Mutating a minibinder against a Pedobacter helix-turn-helix transcriptional regulator

Target, the regulator or possibly one domain of it: MKKEAGIVIKAIRLRLGYKQEYVAQKINISASLLGHIENGRVGLDIDKLYLLANLYHVLPRNILEIAIELYKNKTEDGLDRAISYITTK

Starting binder, 90 residues: SSKKKVTRKEVIDLAIEVFKEKGYDPELVYSLENMTPEERDEAIDKNAEELGKEGLLALWAVAAYLAAERGSKNGQPFAEDILELIRSLR

The predicted pose of the binder on its target:
């Protein structure tokens, strides 16, 4: 499921218009490491999950729930809608 | 805002209750305590197809708590959030 978590945090970052370098600096990691997390090569640990959720103004559980749905459904259908819902209003 | 400290036992016991309520083997939750972070990631992936959403969230939340616990002396900055997540799965 680290691949699915990476897909979700990347989709949120892109929707918010943030560059990897900006996000990486805000949570005190390298842009290279953030890239590996987003690509599923490195797992998203709890520290980074909560720091990213705070930065993105979403609930950490929203990230986890969407990642589980991606895994269970085996498709990114509905991903943009789910991301839009948690990042607006 | 509460000064109450979430304990490892509270997190694990609550996840155990979720597992029992959903018909899953609680030994999977207990086994996480003796794993490295990498082993926990593998255990979640191994069980992802057989656990329902609530079971997976509970397992992931315990693994997340244990990883954060290793990095803090006075509890975890997100421990209350993790406990509330697991509580919401019941």

The site is a largely helical surface that includes target I46, Y50, R61, L64, E65, I68, Y71 and K72, together with M1 in a loop. The binder meets it with helices 3, 4 and 5. All structures and binding outcomes here are computed predictions, and none has been measured in an experiment.

Each design is made from, and compared with, the reference: the best design so far, initially the starting binder. All mutations are in the binder.

1. F78 in helix 5 rests against target Y50. What does F78D do? Result: It is expected to hurt. The binder has no reliable placement on the target, probably because a small, charged aspartate cannot replace an aromatic ring against tyrosine.

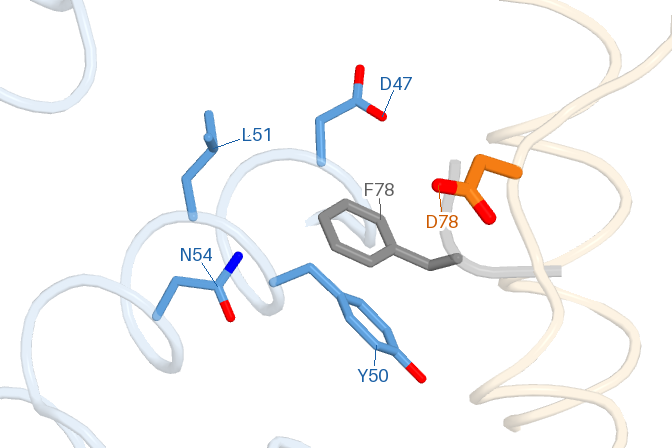
F78D overlaid on the reference pose, with the old side chain gray, the new one orange and target D47, Y50, L51 and N54 blue. Here and below, any dashes link polar atoms that lie close in one sampled model; a bond that most other predictions lack is treated as absent in the text.

2. D81, a turn further along helix 5, also touches target Y50. How does D81S fare? Result: The design ranks worse, and its position on the target is uncertain. Serine may lack the reach or the charge that suits this spot.

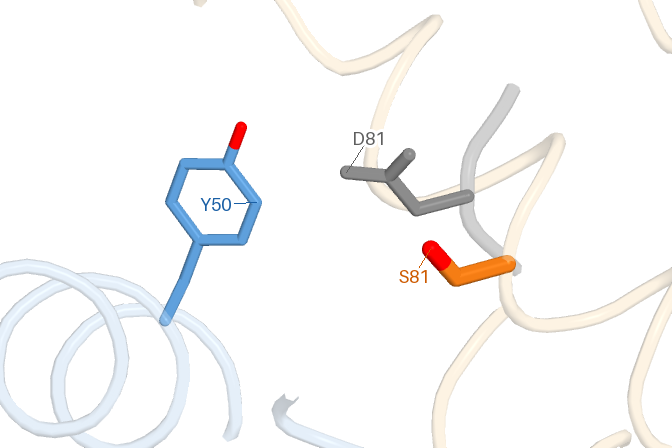
D81S beside target Y50.

3. L56 in helix 4 lies against target M1 and I68. What follows from L56Y? Result: It comes out behind in the prediction. No dependable arrangement emerges, perhaps because the larger, hydroxyl-bearing ring fits these nonpolar neighbors less well than leucine.

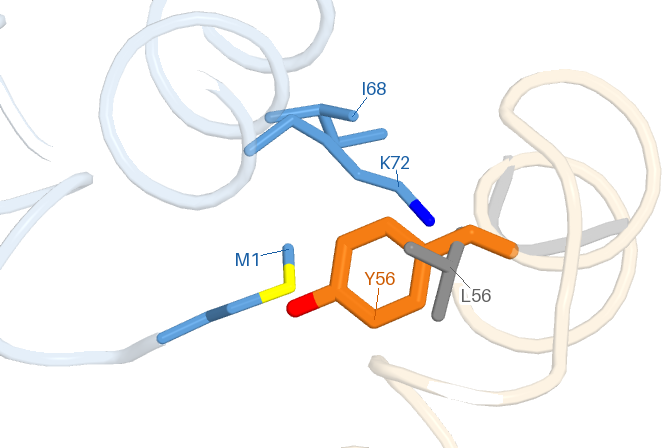
L56Y overlaid on the reference pose, with target M1, I68 and K72.

4. A64 in helix 4 contacts target I46. What is the effect of A64P? Result: It is predicted to be deleterious, and the docking is unsettled. Proline lacks a backbone amide hydrogen and plausibly distorts the helix.

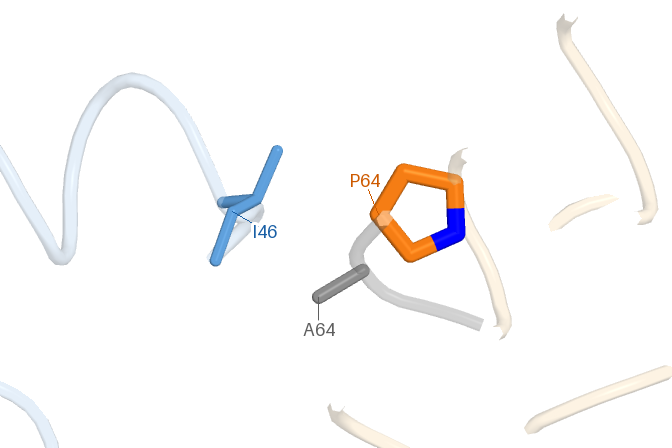
A64P overlaid on the reference pose, near target I46.

5. L85 in helix 5 leans on target R61. How does L85V compare? Result: Valine ranks worse, with no trustworthy binding geometry. It is shorter than leucine and less suited to helices, and either property could be responsible.

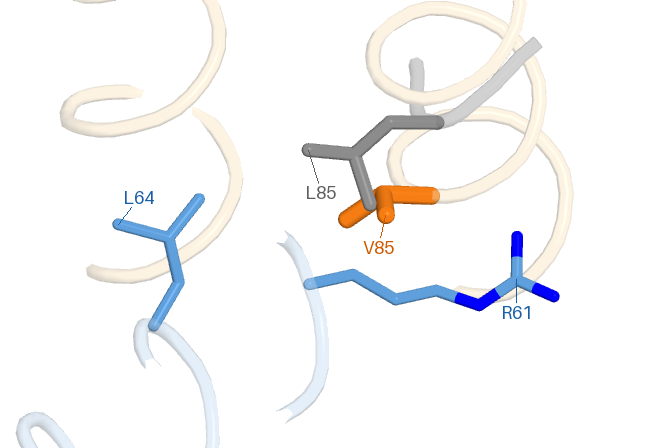
L85V with target R61 and L64.

6. K53 in helix 4 lies against target I68. What happens with the charge reversal K53E? Result: The mutation is expected to hurt, and the binder's placement becomes doubtful. Glutamate may be repelled by nearby target E65 and E69.

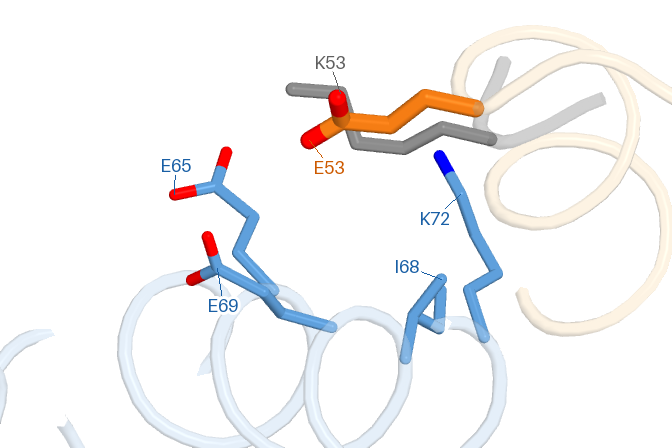
K53E with target E65, I68, E69 and K72.

7. What if the same lysine, in contact with target I68, is shortened by K53A? Result: This design also comes out behind, without a clear docking. Since alanine is uncharged, repulsion cannot explain both outcomes. Lysine's length, positive charge or both probably contribute.

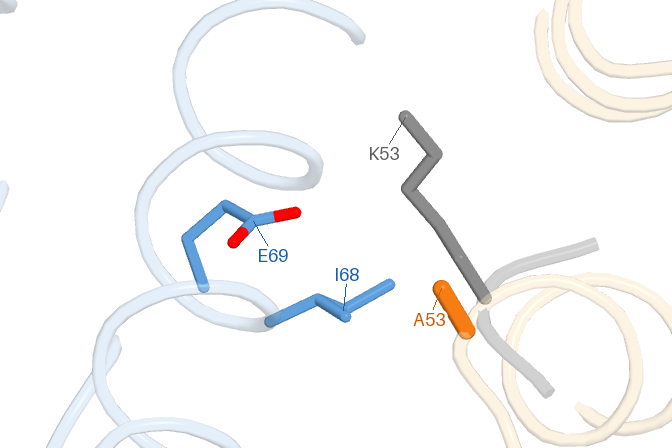
K53A with target I68 and E69.

8. How does L56P fare at the leucine that touches target M1 and I68? Result: It ranks worse, leaving the complex poorly defined. Proline may disturb helix 4, and together with L56Y the outcome suggests that leucine's shape matters here.

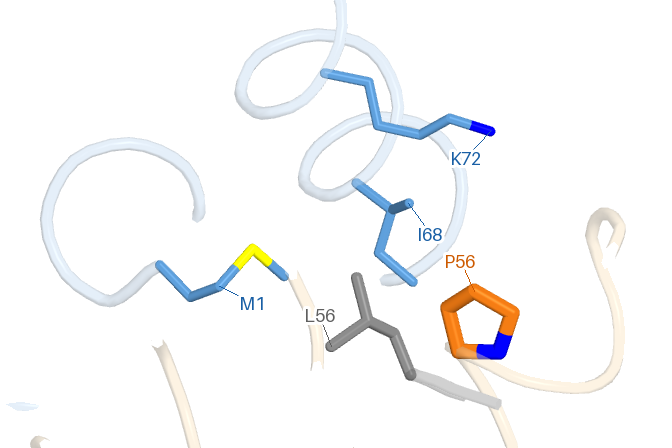
L56P with target M1, I68 and K72.

9. L57 in helix 4 sits against target L64, E65 and I68. What does L57W do? Result: The change is predicted to be deleterious. Its contacts cannot be read reliably, but tryptophan is plausibly too bulky for the space between the helices.

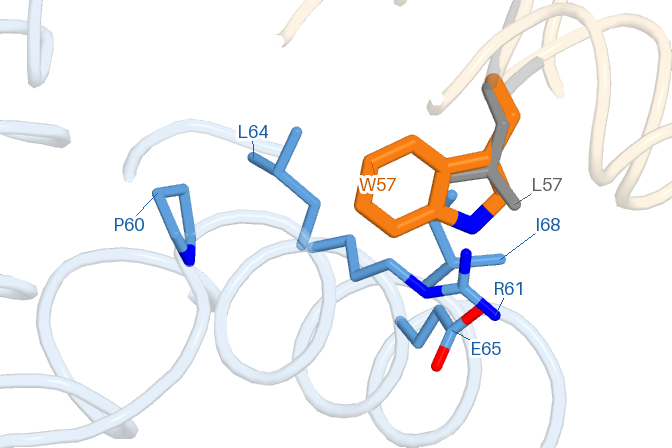
L57W overlaid on the reference pose, with target P60, R61, L64, E65 and I68.

10. D81M puts a nonpolar side chain where aspartate meets target Y50. What is the outcome? Result: It comes out behind, and the binding mode is unresolved. As with serine, loss of the carboxylate may be the cause.

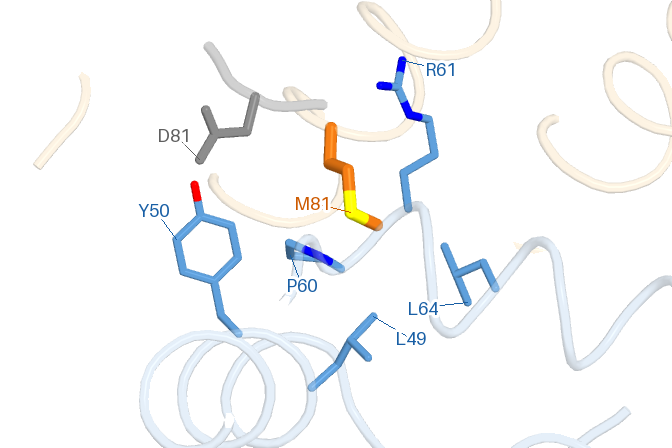
D81M with target L49, Y50, P60, R61 and L64.

11. D81N turns that same aspartate beside target Y50 into an amide. How does it rank? Result: It ranks worse, again with uncertain placement. Asparagine is close to aspartate in size, so the three substitutions together point to the negative charge, which may complement nearby target R61.

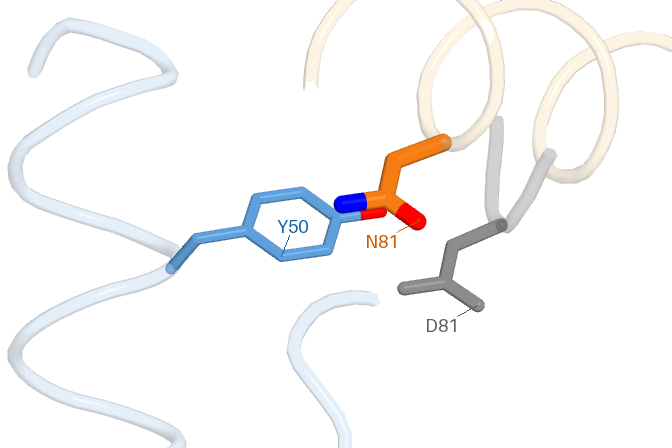
D81N beside target Y50.

12. Binder L51, in the loop between helices 3 and 4, hydrogen-bonds through its backbone to target K72. What does L51I change? Result: It is predicted to be neutral, so the starting binder remains the reference. The bond persists, as might be expected of a backbone contact.

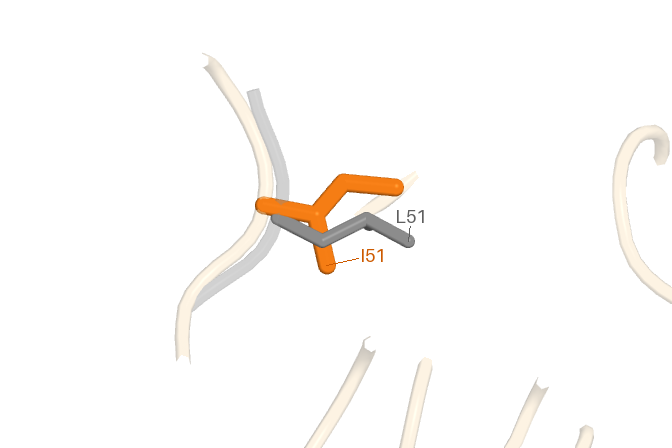
L51I, with no target residue close enough to draw.

13. E50 in helix 3 has no lasting contact with the target. What is the effect of E50K? Result: The design ranks far better and becomes the reference. K50 makes no lasting contact either, but the interface shifts elsewhere. Target D47 gains hydrogen bonds from the backbone of binder K73 and from the backbone and side chain of binder N74. Meanwhile, binder W60 loses contact with target A67, and binder A64 with target I46. The charge reversal may act indirectly on the binder's fold or orientation, though the contacts do not show how.

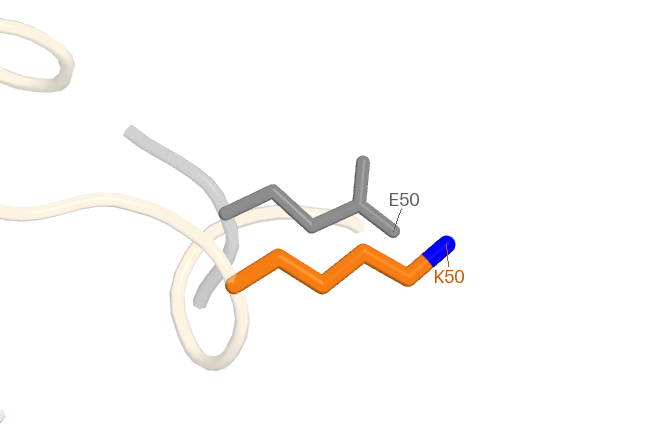
E50K, with no target residue within drawing range.

14. P77 in helix 5 only grazes target Y50. How does P77K fare? Result: It is expected to help, and it joins E50K in the reference. K77 now rests against Y50. Its long aliphatic stem probably covers the ring better, and removing proline may also steady the helix.

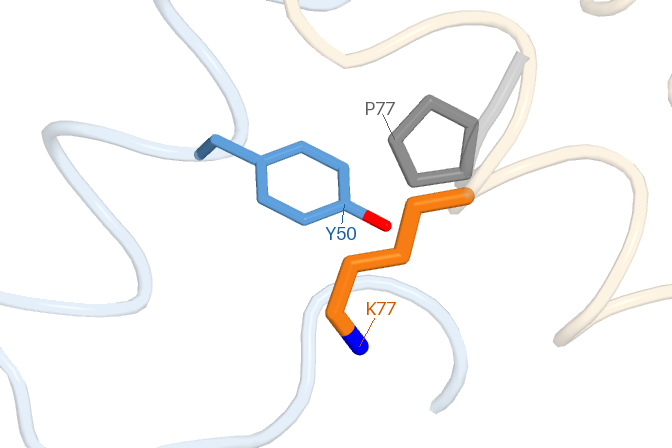
P77K beside target Y50.

15. G52, in the loop before helix 4, brushes target K72. What does G52E do? Result: The design ranks about the same and is not kept. E52 forms no persistent target contact, so an opposite charge near K72 apparently does not suffice to make a salt bridge.

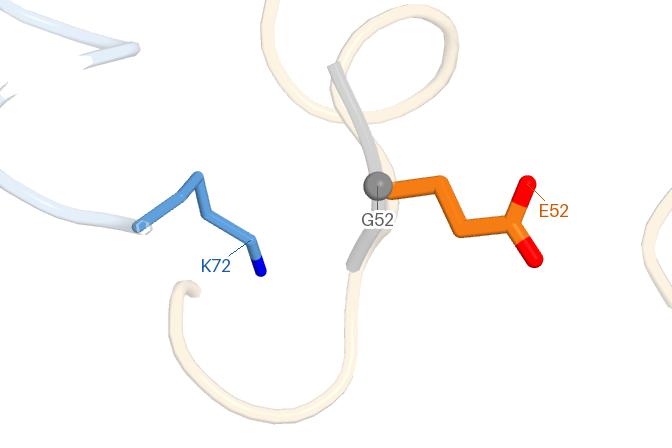
G52E near target K72.

16. What happens when L51H alters the loop residue whose backbone bonds to target K72? Result: It comes out level in the prediction, and the reference stands. H51 keeps the bond, suggesting that the position accepts polar as well as nonpolar side chains of about this size.

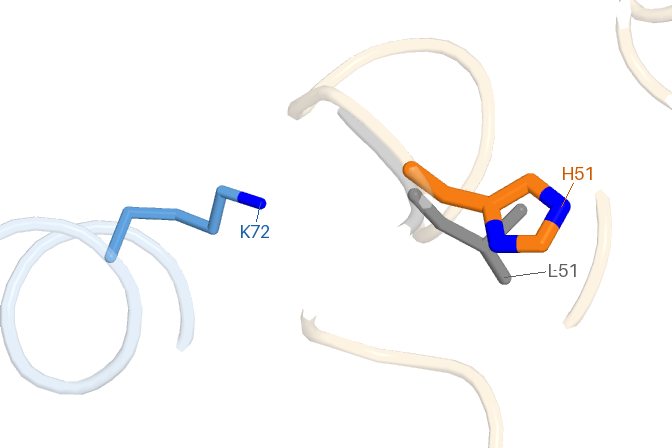
L51H near target K72.

17. How does L51A compare, at the same backbone partner of target K72? Result: Alanine is predicted to be deleterious, so leucine stays. The K72 bond survives and binder D45 gains a backbone hydrogen bond to target Y71, so the contacts do not explain the decline. Because isoleucine and histidine are tolerated, side-chain bulk may support the binder's own loop.

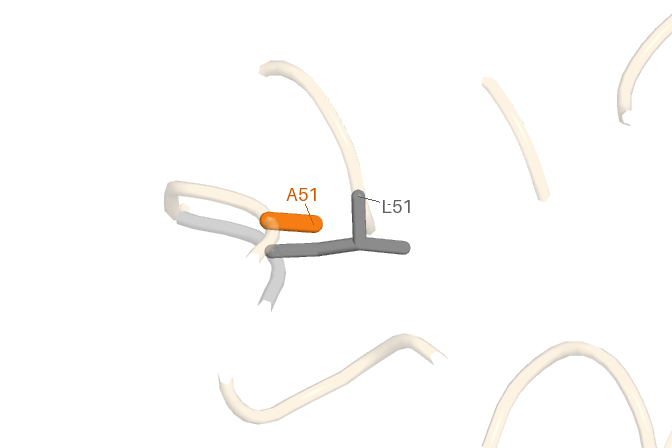
L51A, with no target residue near enough to show.

18. In the reference, W60 in helix 4 lies against target L64. What follows from W60F? Result: It comes out ahead in the prediction and is kept. F60 contacts target M1 and I68 as well as L64. The smaller ring probably settles more readily into this nonpolar patch.

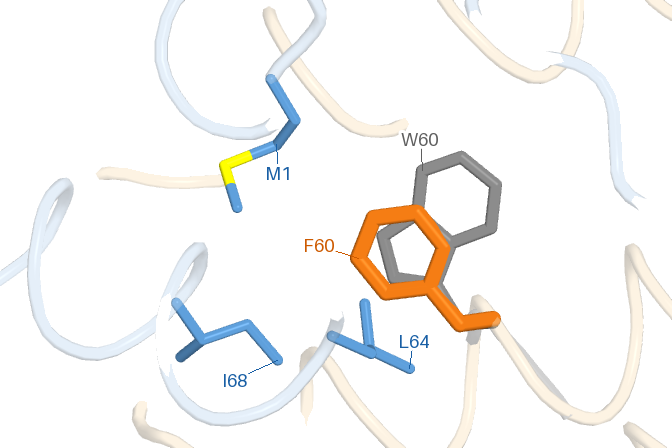
W60F with target M1, L64 and I68.

The best design carries E50K, P77K and W60F. It ranks far better than the starting binder, and its interface is predicted with confidence.

Final sequence: SSKKKVTRKEVIDLAIEVFKEKGYDPELVYSLENMTPEERDEAIDKNAEKLGKEGLLALFAVAAYLAAERGSKNGQKFAEDILELIRSLR

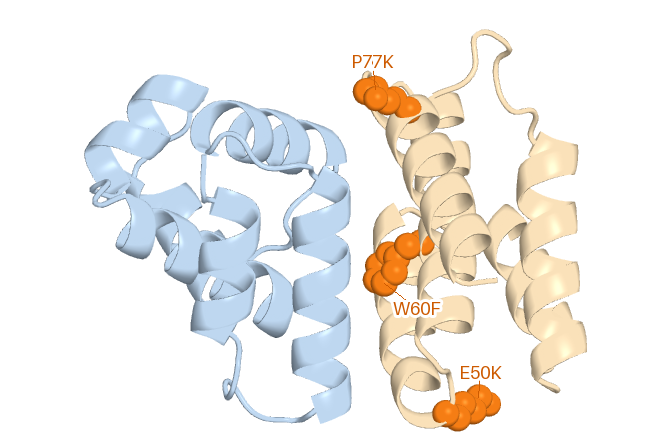
The whole final complex, with the target pale blue, the binder pale orange and the side chains that differ from the start as orange spheres.

The predictions favor a nonpolar center with well-matched side chains. Binder L56, L57 and F60 together cover target M1, L64 and I68, with binder I82 also touching L64. Leucine is preferred to the aromatic residues tried at 56 and 57, and phenylalanine to tryptophan at 60. Around target Y50, the preferred binder residues are lysine at 77, phenylalanine at 78 and aspartate at 81. In the final model, F78 also reaches target I46, L49, P60 and L64, while D81 hydrogen-bonds to Y50 and lies against target R61. Further along helix 5, leucine is favored over valine at 85.

Polar contacts surround this center. Binder K53 forms salt bridges with target E65 and E69, and binder S72, K73 and N74 hydrogen-bond to target D47. The backbones of binder A48 and L51 bond to target K72, and position 51 appears to need some bulk. Lysine is strongly favored over glutamate at binder position 50, despite having no steady partner on the target.

The predictions argue against proline within helix 4, aspartate at 78, alanine at 51, and giving up either the lysine at 53 or the carboxylate at 81.